Designing a nanobody against the antitoxin RelB

How does a binder grip a surface where greasy side chains lie among polar and charged ones? This site on the addiction module antitoxin RelB, from the Microgenomates group, has strands bearing leucines and aromatic rings, bordered by loops carrying glutamates and lysines. A binder must cover the nonpolar surface while compensating any polar group it takes out of water. Every structure and binding outcome here comes from computation, and none has been measured.

Target sequence: MATKILFHREVEKDLKKLPKNIRERFFKRVKSIGQNPLSGIPLKGEFEGSRKVRLGDYRIVYQFSAKKKLALVYRIESRQGVYKK

Starting nanobody: EVQLQASGGGLVQAGGSLRLSCAASGRISSTATMAWFRQAPGKEREFVTAINLNRGSTSYTDSVKGRFTISRDNAKNTVYLEMNSLKPEDTAVYYCATSDFGFPGGLTHTEAYDYWGQGTQVTVSS

Each round mutates the running best, initially this nanobody, within its binding loops CDR1, CDR2 and CDR3.

Round 1. Would the G102T+G106V variant outcompete the starting nanobody for the target?

Prediction: Yes, plausibly it would, and it becomes the running best. The starting design has no reliable placement on RelB, whereas this variant docks through CDR3. Its Thr102 hydrogen bonds to the backbone of target Glu48 and uses both side chain and backbone to bond with target Gln63. The backbone of Val106 bonds to target His8. Replacing flexible glycines may also steady the loop, though the two mutations cannot be credited separately.

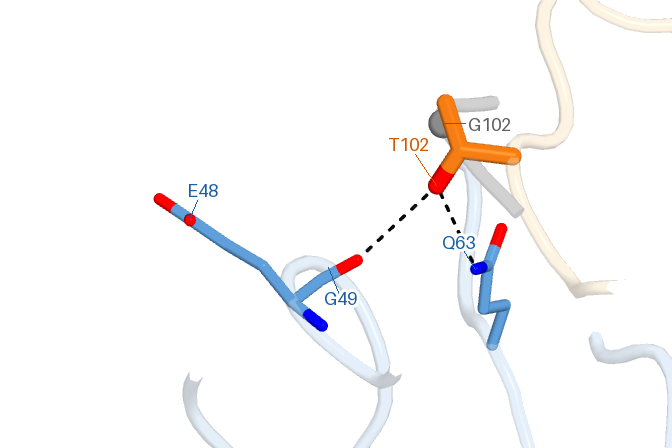
G102T is shown with the old side chain in gray, the new one in orange, and target Glu48, Gly49 and Gln63 in blue. Each close-up shows one of several predicted models, with close polar atoms joined by dashes; the description keeps to bonds found in a majority of the models.

Round 2. Does T108W+D114G undermine what the running best already does well?

Prediction: Yes, it undermines it, and the pair is dropped. In CDR3, Thr108 only grazes target Arg9, while Asp114 rests against target Lys68 in a salt bridge. The variant has no dependable docking. Glycine cannot supply that negative charge and tryptophan may be too bulky, so either could be responsible.

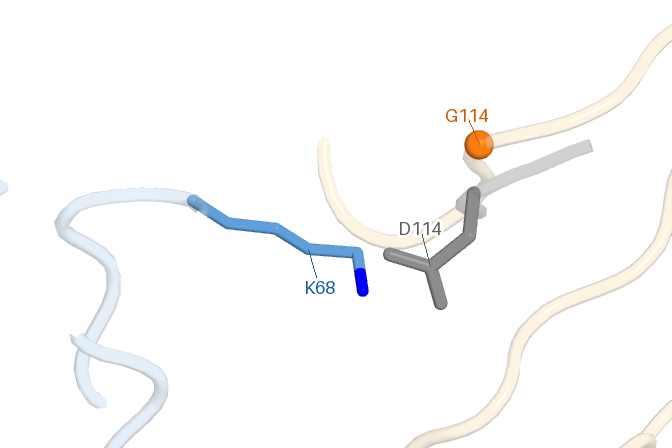
D114G is shown with target Lys68.

Round 3. Is E111M a neutral change as far as binding goes?

Prediction: No, it is strongly detrimental here and is not kept. Glu111 in CDR3 forms a salt bridge with target Lys4, and with uncharged methionine the model finds no convincing complex. The design as it stands may depend on that charge pair to hold its position.

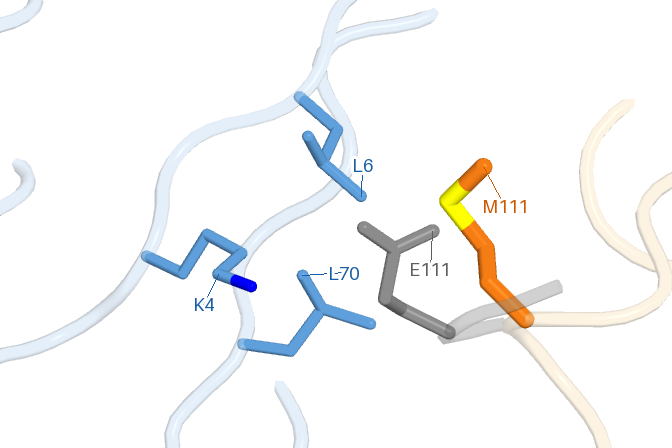
E111M is shown with target Lys4, Leu6 and Leu70.

Round 4. Would R55E+A112L outcompete the running best?

Prediction: No, plausibly it would lose. Arg55 in CDR2 brushes target Glu46, and Ala112 in CDR3 lightly meets target Lys68 and Leu70. After mutation the binding position is uncertain. Glutamate might repel Glu46, or leucine might crowd the rim, but such faint contacts settle little.

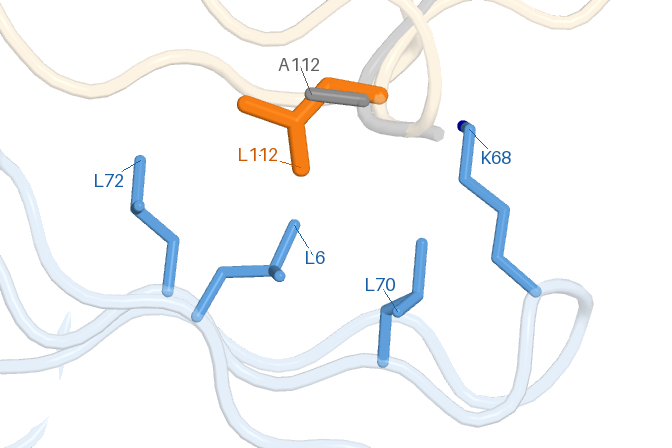
A112L is shown with target Leu6, Lys68, Leu70 and Leu72.

Round 5. Does S59D+T102L undermine the running best's hold on the target?

Prediction: Yes, it weakens it, and neither mutation is kept. Ser59 in CDR2 hydrogen bonds to target Arg9, and Thr102 links target Glu48 and Gln63. The variant cannot be placed with confidence. Aspartate could in principle pair with arginine, whereas leucine has no hydroxyl to replace threonine's, but this round does not separate their effects.

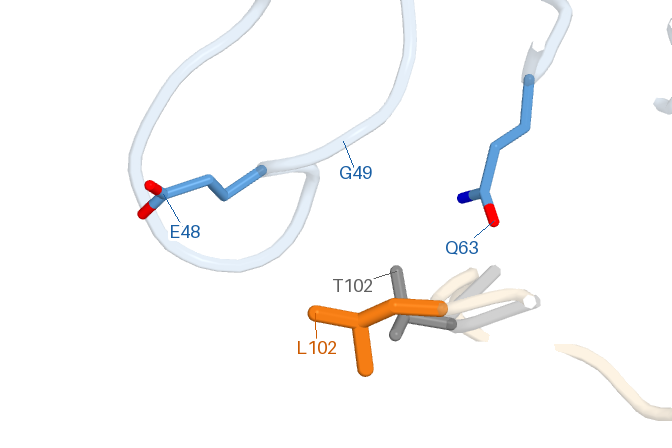
T102L is shown with target Glu48, Gly49 and Gln63.

Round 6. Is T102I neutral for binding?

Prediction: No, it is detrimental, so threonine stays. Isoleucine branches close to the backbone as threonine does, but has an ethyl group in place of the hydroxyl. No clear docking remains, which suggests that branching alone is insufficient beside target Gln63 and the Glu48 backbone.

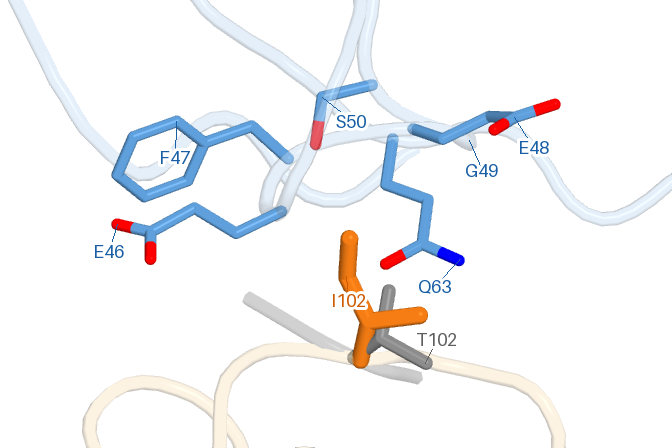
T102I is shown with target Glu46, Phe47, Glu48, Gly49, Ser50 and Gln63.

Round 7. Would the S59M+T102L variant beat the running best to the target?

Prediction: No, it would probably lose. Methionine is a poor substitute for Ser59 as a hydrogen bond partner of target Arg9, and leucine again removes the hydroxyl near target Glu48 and Gln63. The complex is left unresolved, perhaps because both polar contact points turn greasy.

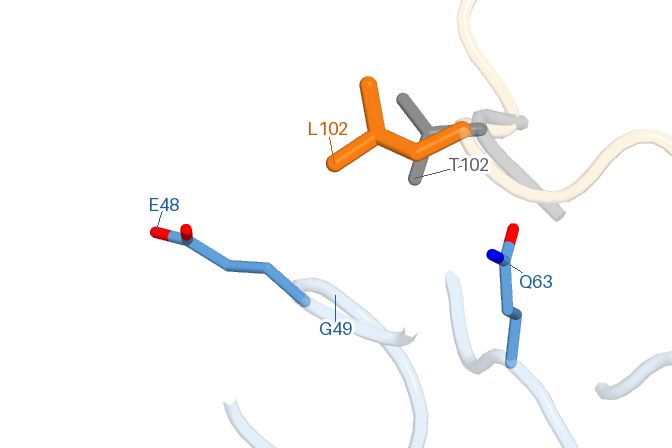
T102L appears beside target Glu48, Gly49 and Gln63.

Round 8. Does T102S+Y115R undercut what the running best does well?

Prediction: Yes, it undercuts it, and the pair is set aside with no settled binding position. Serine keeps a hydroxyl for target Glu48 and Gln63 but lacks the methyl group that may orient it. Tyr115 in CDR3 just reaches target Lys67, where arginine would bring like charges together. Either change could explain the loss.

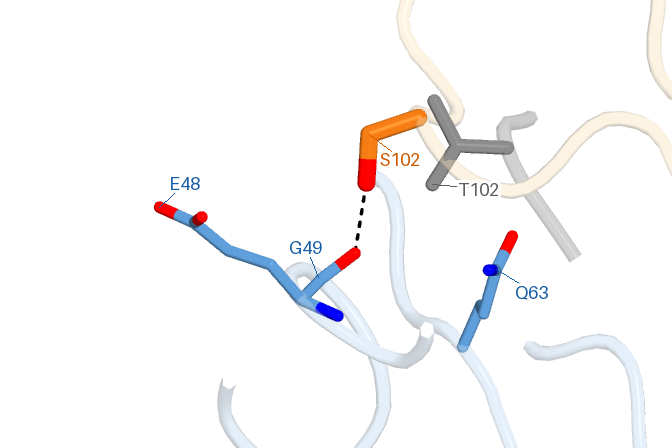
T102S is shown with target Glu48, Gly49 and Gln63.

Round 9. Is L107I a neutral change for binding?

Prediction: Yes, about neutral, so the running best keeps Leu107. This CDR3 leucine lies against target Leu72, which isoleucine only skims. Meanwhile binder Asp100 gains a salt bridge with target Lys68, which may offset the looser packing.

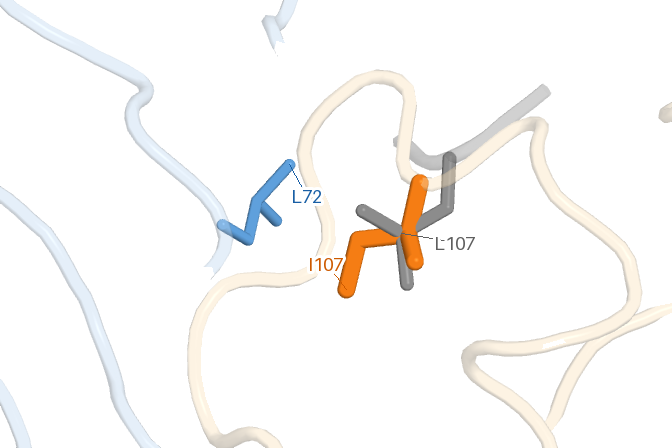
L107I is shown with target Leu72.

Round 10. Would T102L alone outcompete the running best?

Prediction: No, plausibly it would lose. The bonds from Thr102 to target Glu48 and Gln63 give way to an uncertain docking. Leucine is therefore enough to harm predicted binding without any change at Ser59, and the likely reading is that a larger, purely nonpolar side chain suits this polar spot poorly.

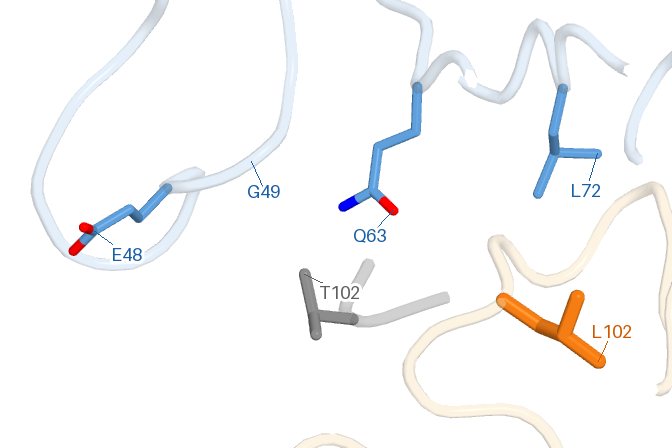
T102L, laid onto the earlier design's pose, is shown with target Glu48, Gly49, Gln63 and Leu72.

Round 11. Does F103R undermine what the running best already does well?

Prediction: No, it builds on it and becomes the running best. Phe103 in CDR3 sits against target His8, Leu72 and Tyr74. Arginine lies along target Phe47 and Tyr74 and hydrogen bonds to Tyr74 and the Glu46 backbone. Its long stem and polar tip seem to suit this junction of rings and backbone, despite the nearby positive charge of target Arg75.

The neighbors adjust too. Binder Arg55 settles against target Glu46, and binder Asp100 bonds to target Ser65. Binder Val106 trades its backbone bond with target His8 for packing, while binder Pro104 loses its packing against Phe47 and Tyr74.

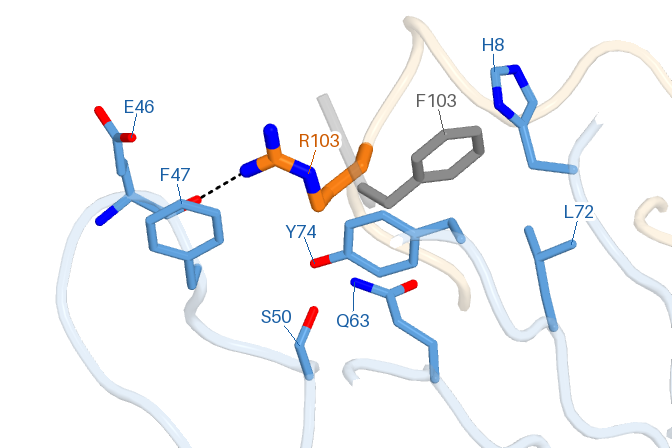
F103R is shown with target His8, Glu46, Phe47, Ser50, Gln63, Leu72 and Tyr74.

Round 12. Is T102A+R103F neutral as far as binding goes?

Prediction: No, it is strongly detrimental and is discarded. Alanine cannot make threonine's side-chain bonds to target Glu48 and Gln63, and phenylalanine cannot make arginine's to target Glu46 and Tyr74. No trustworthy complex emerges. Reversing the previous gain presumably explains part of the loss, and alanine may add to it.

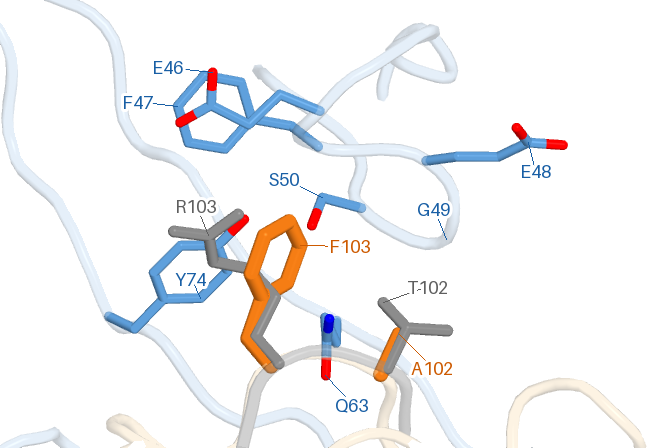
T102A+R103F is shown with target Glu46, Phe47, Glu48, Gly49, Ser50, Gln63 and Tyr74.

Round 13. Would T102R+R103I outcompete the running best for the target?

Prediction: No, it would likely lose, although it still docks. Arg102 keeps only the backbone bond to target Gln63, and Ile103 rests on target Leu72 and Tyr74 without hydrogen bonding. Elsewhere, binder Ser59, Pro104 and Val106 regain their earlier interactions with target Arg9, Tyr74 and His8, while binder Arg55, Asp100 and Phe101 lose theirs with target Glu46, Ser65 and Phe64. The recovered contacts apparently do not repay the losses.

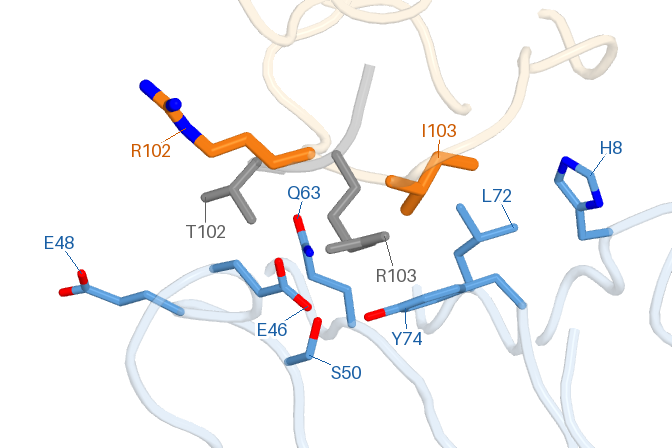
T102R+R103I is shown with target His8, Glu46, Glu48, Ser50, Gln63, Leu72 and Tyr74.

Round 14. Does R55E+T102S erode the running best's grip?

Prediction: Yes, severely, and neither mutation is kept. Binder Arg55 now leans on target Glu46, so glutamate would set one acid beside another. Serine may also hold the bonds to target Glu48 and Gln63 less firmly than threonine. The variant has no reliable placement, and the blame cannot be divided.

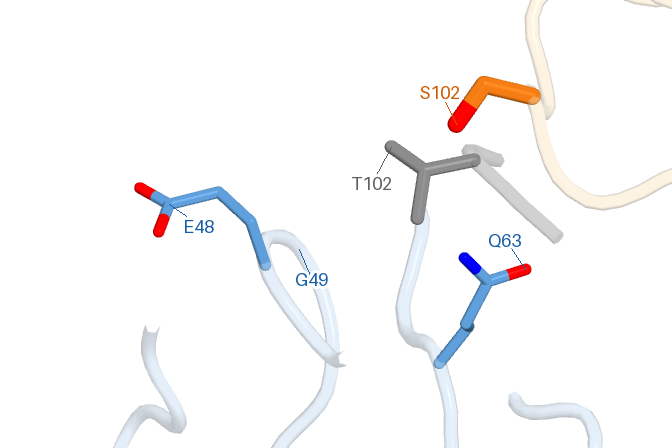
T102S appears beside target Glu48, Gly49 and Gln63.

Round 15. Is F101I+T110V a neutral change?

Prediction: No, it is highly detrimental, and the running best stands. Phe101 in CDR3 spreads across target Gln63, Phe64, Ser65, Leu70 and Leu72, whereas Thr110 has no lasting contact with RelB. The variant lacks a convincing docking. Losing the broad ring is the more obvious explanation, although valine could disturb the loop's shape.

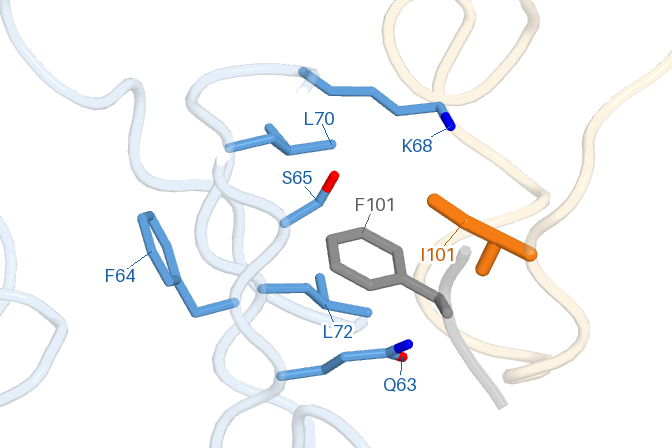
F101I is shown with target Gln63, Phe64, Ser65, Lys68, Leu70 and Leu72.

Round 16. Would the A32Y+E111M variant outcompete the running best?

Prediction: Yes, plausibly by a wide margin, and it becomes the running best. Position 111 exchanges its salt bridge with target Lys4 for methionine packing against the same lysine, whose long stem offers nonpolar surface. Position 32 in CDR1 makes no persistent target contact as either alanine or tyrosine, and binder Val106 loses its packing against target Leu72.

These contacts do not explain so large a gain, especially as E111M alone is strongly harmful in round 3. This variant also carries Tyr32 and Arg103. Tyrosine might support the binding loops from within, or arginine might make the salt bridge dispensable, but neither idea is tested separately.

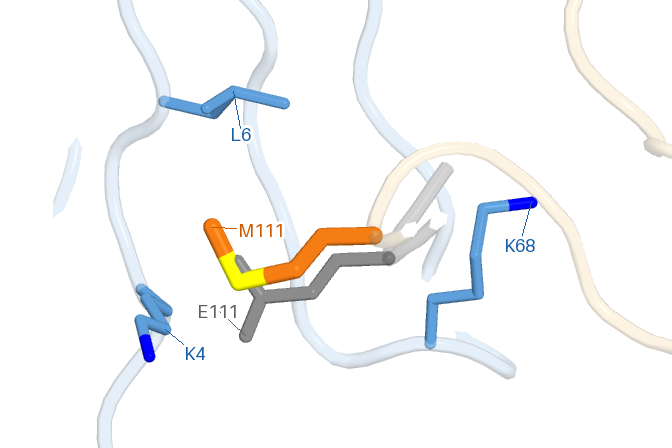
E111M is shown with target Lys4, Leu6 and Lys68.

Round 17. Does F101G+M111W undermine what the running best does well?

Prediction: Yes, it undermines it badly and is dropped. Glycine removes the ring that covers target Gln63, Phe64, Ser65, Lys68, Leu70 and Leu72, while tryptophan puts a rigid bulk where flexible methionine meets target Lys4. The model no longer settles on a complex. Loss of the ring would agree with round 15, but crowding by tryptophan may contribute.

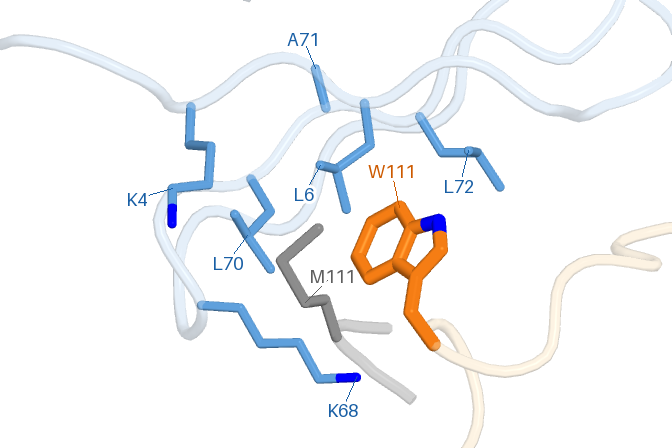
M111W is shown with target Lys4, Leu6, Lys68, Leu70, Ala71 and Leu72.

The best design overall comes from round 16. It carries A32Y+G102T+F103R+G106V+E111M, has a confidently modelled interface, and is predicted to bind far better than the starting nanobody.

Final nanobody: EVQLQASGGGLVQAGGSLRLSCAASGRISSTYTMAWFRQAPGKEREFVTAINLNRGSTSYTDSVKGRFTISRDNAKNTVYLEMNSLKPEDTAVYYCATSDFTRPGVLTHTMAYDYWGQGTQVTVSS

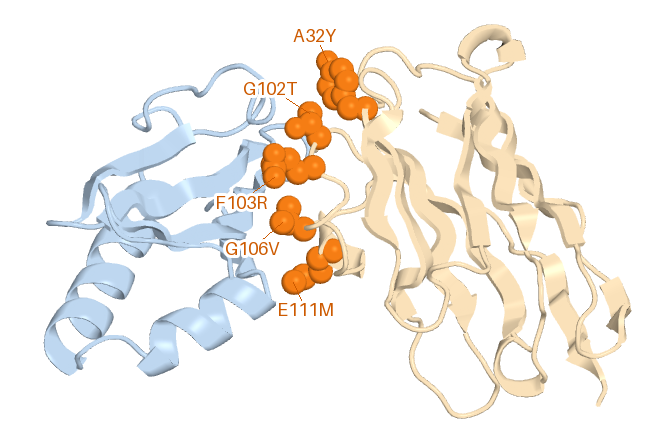
The whole final complex is shown with the target in pale blue, the binder in pale orange, and side chains that differ from the start as orange spheres.

What does this target want from a binder? The predictions favor an interface carried by CDR3, with packing and hydrogen bonding side by side. At its center are a broad aromatic ring at 101 over the target's strands, a threonine at 102 bonding to target Gln63 and the Glu48 backbone, and an arginine at 103 that lies against target Phe47 and Tyr74 while bonding to Tyr74 and the Glu46 backbone.

Around that center, the favored design keeps acids at 100 and 114 facing the target's Lys67 and Lys68 loop, and packs Val106 against target His8 and Tyr74 and His109 against target Leu6. Methionine at 111 is favored only in the company of Tyr32 and Arg103, and without them glutamate does much better.

The predictions argue most directly against leucine or isoleucine at 102. With less certainty, because these changes come in pairs, they also discourage shrinking Thr102, removing the ring at 101, dropping the acid at 114, placing an acid at 55 beside target Glu46, and putting tryptophan at 108 or 111.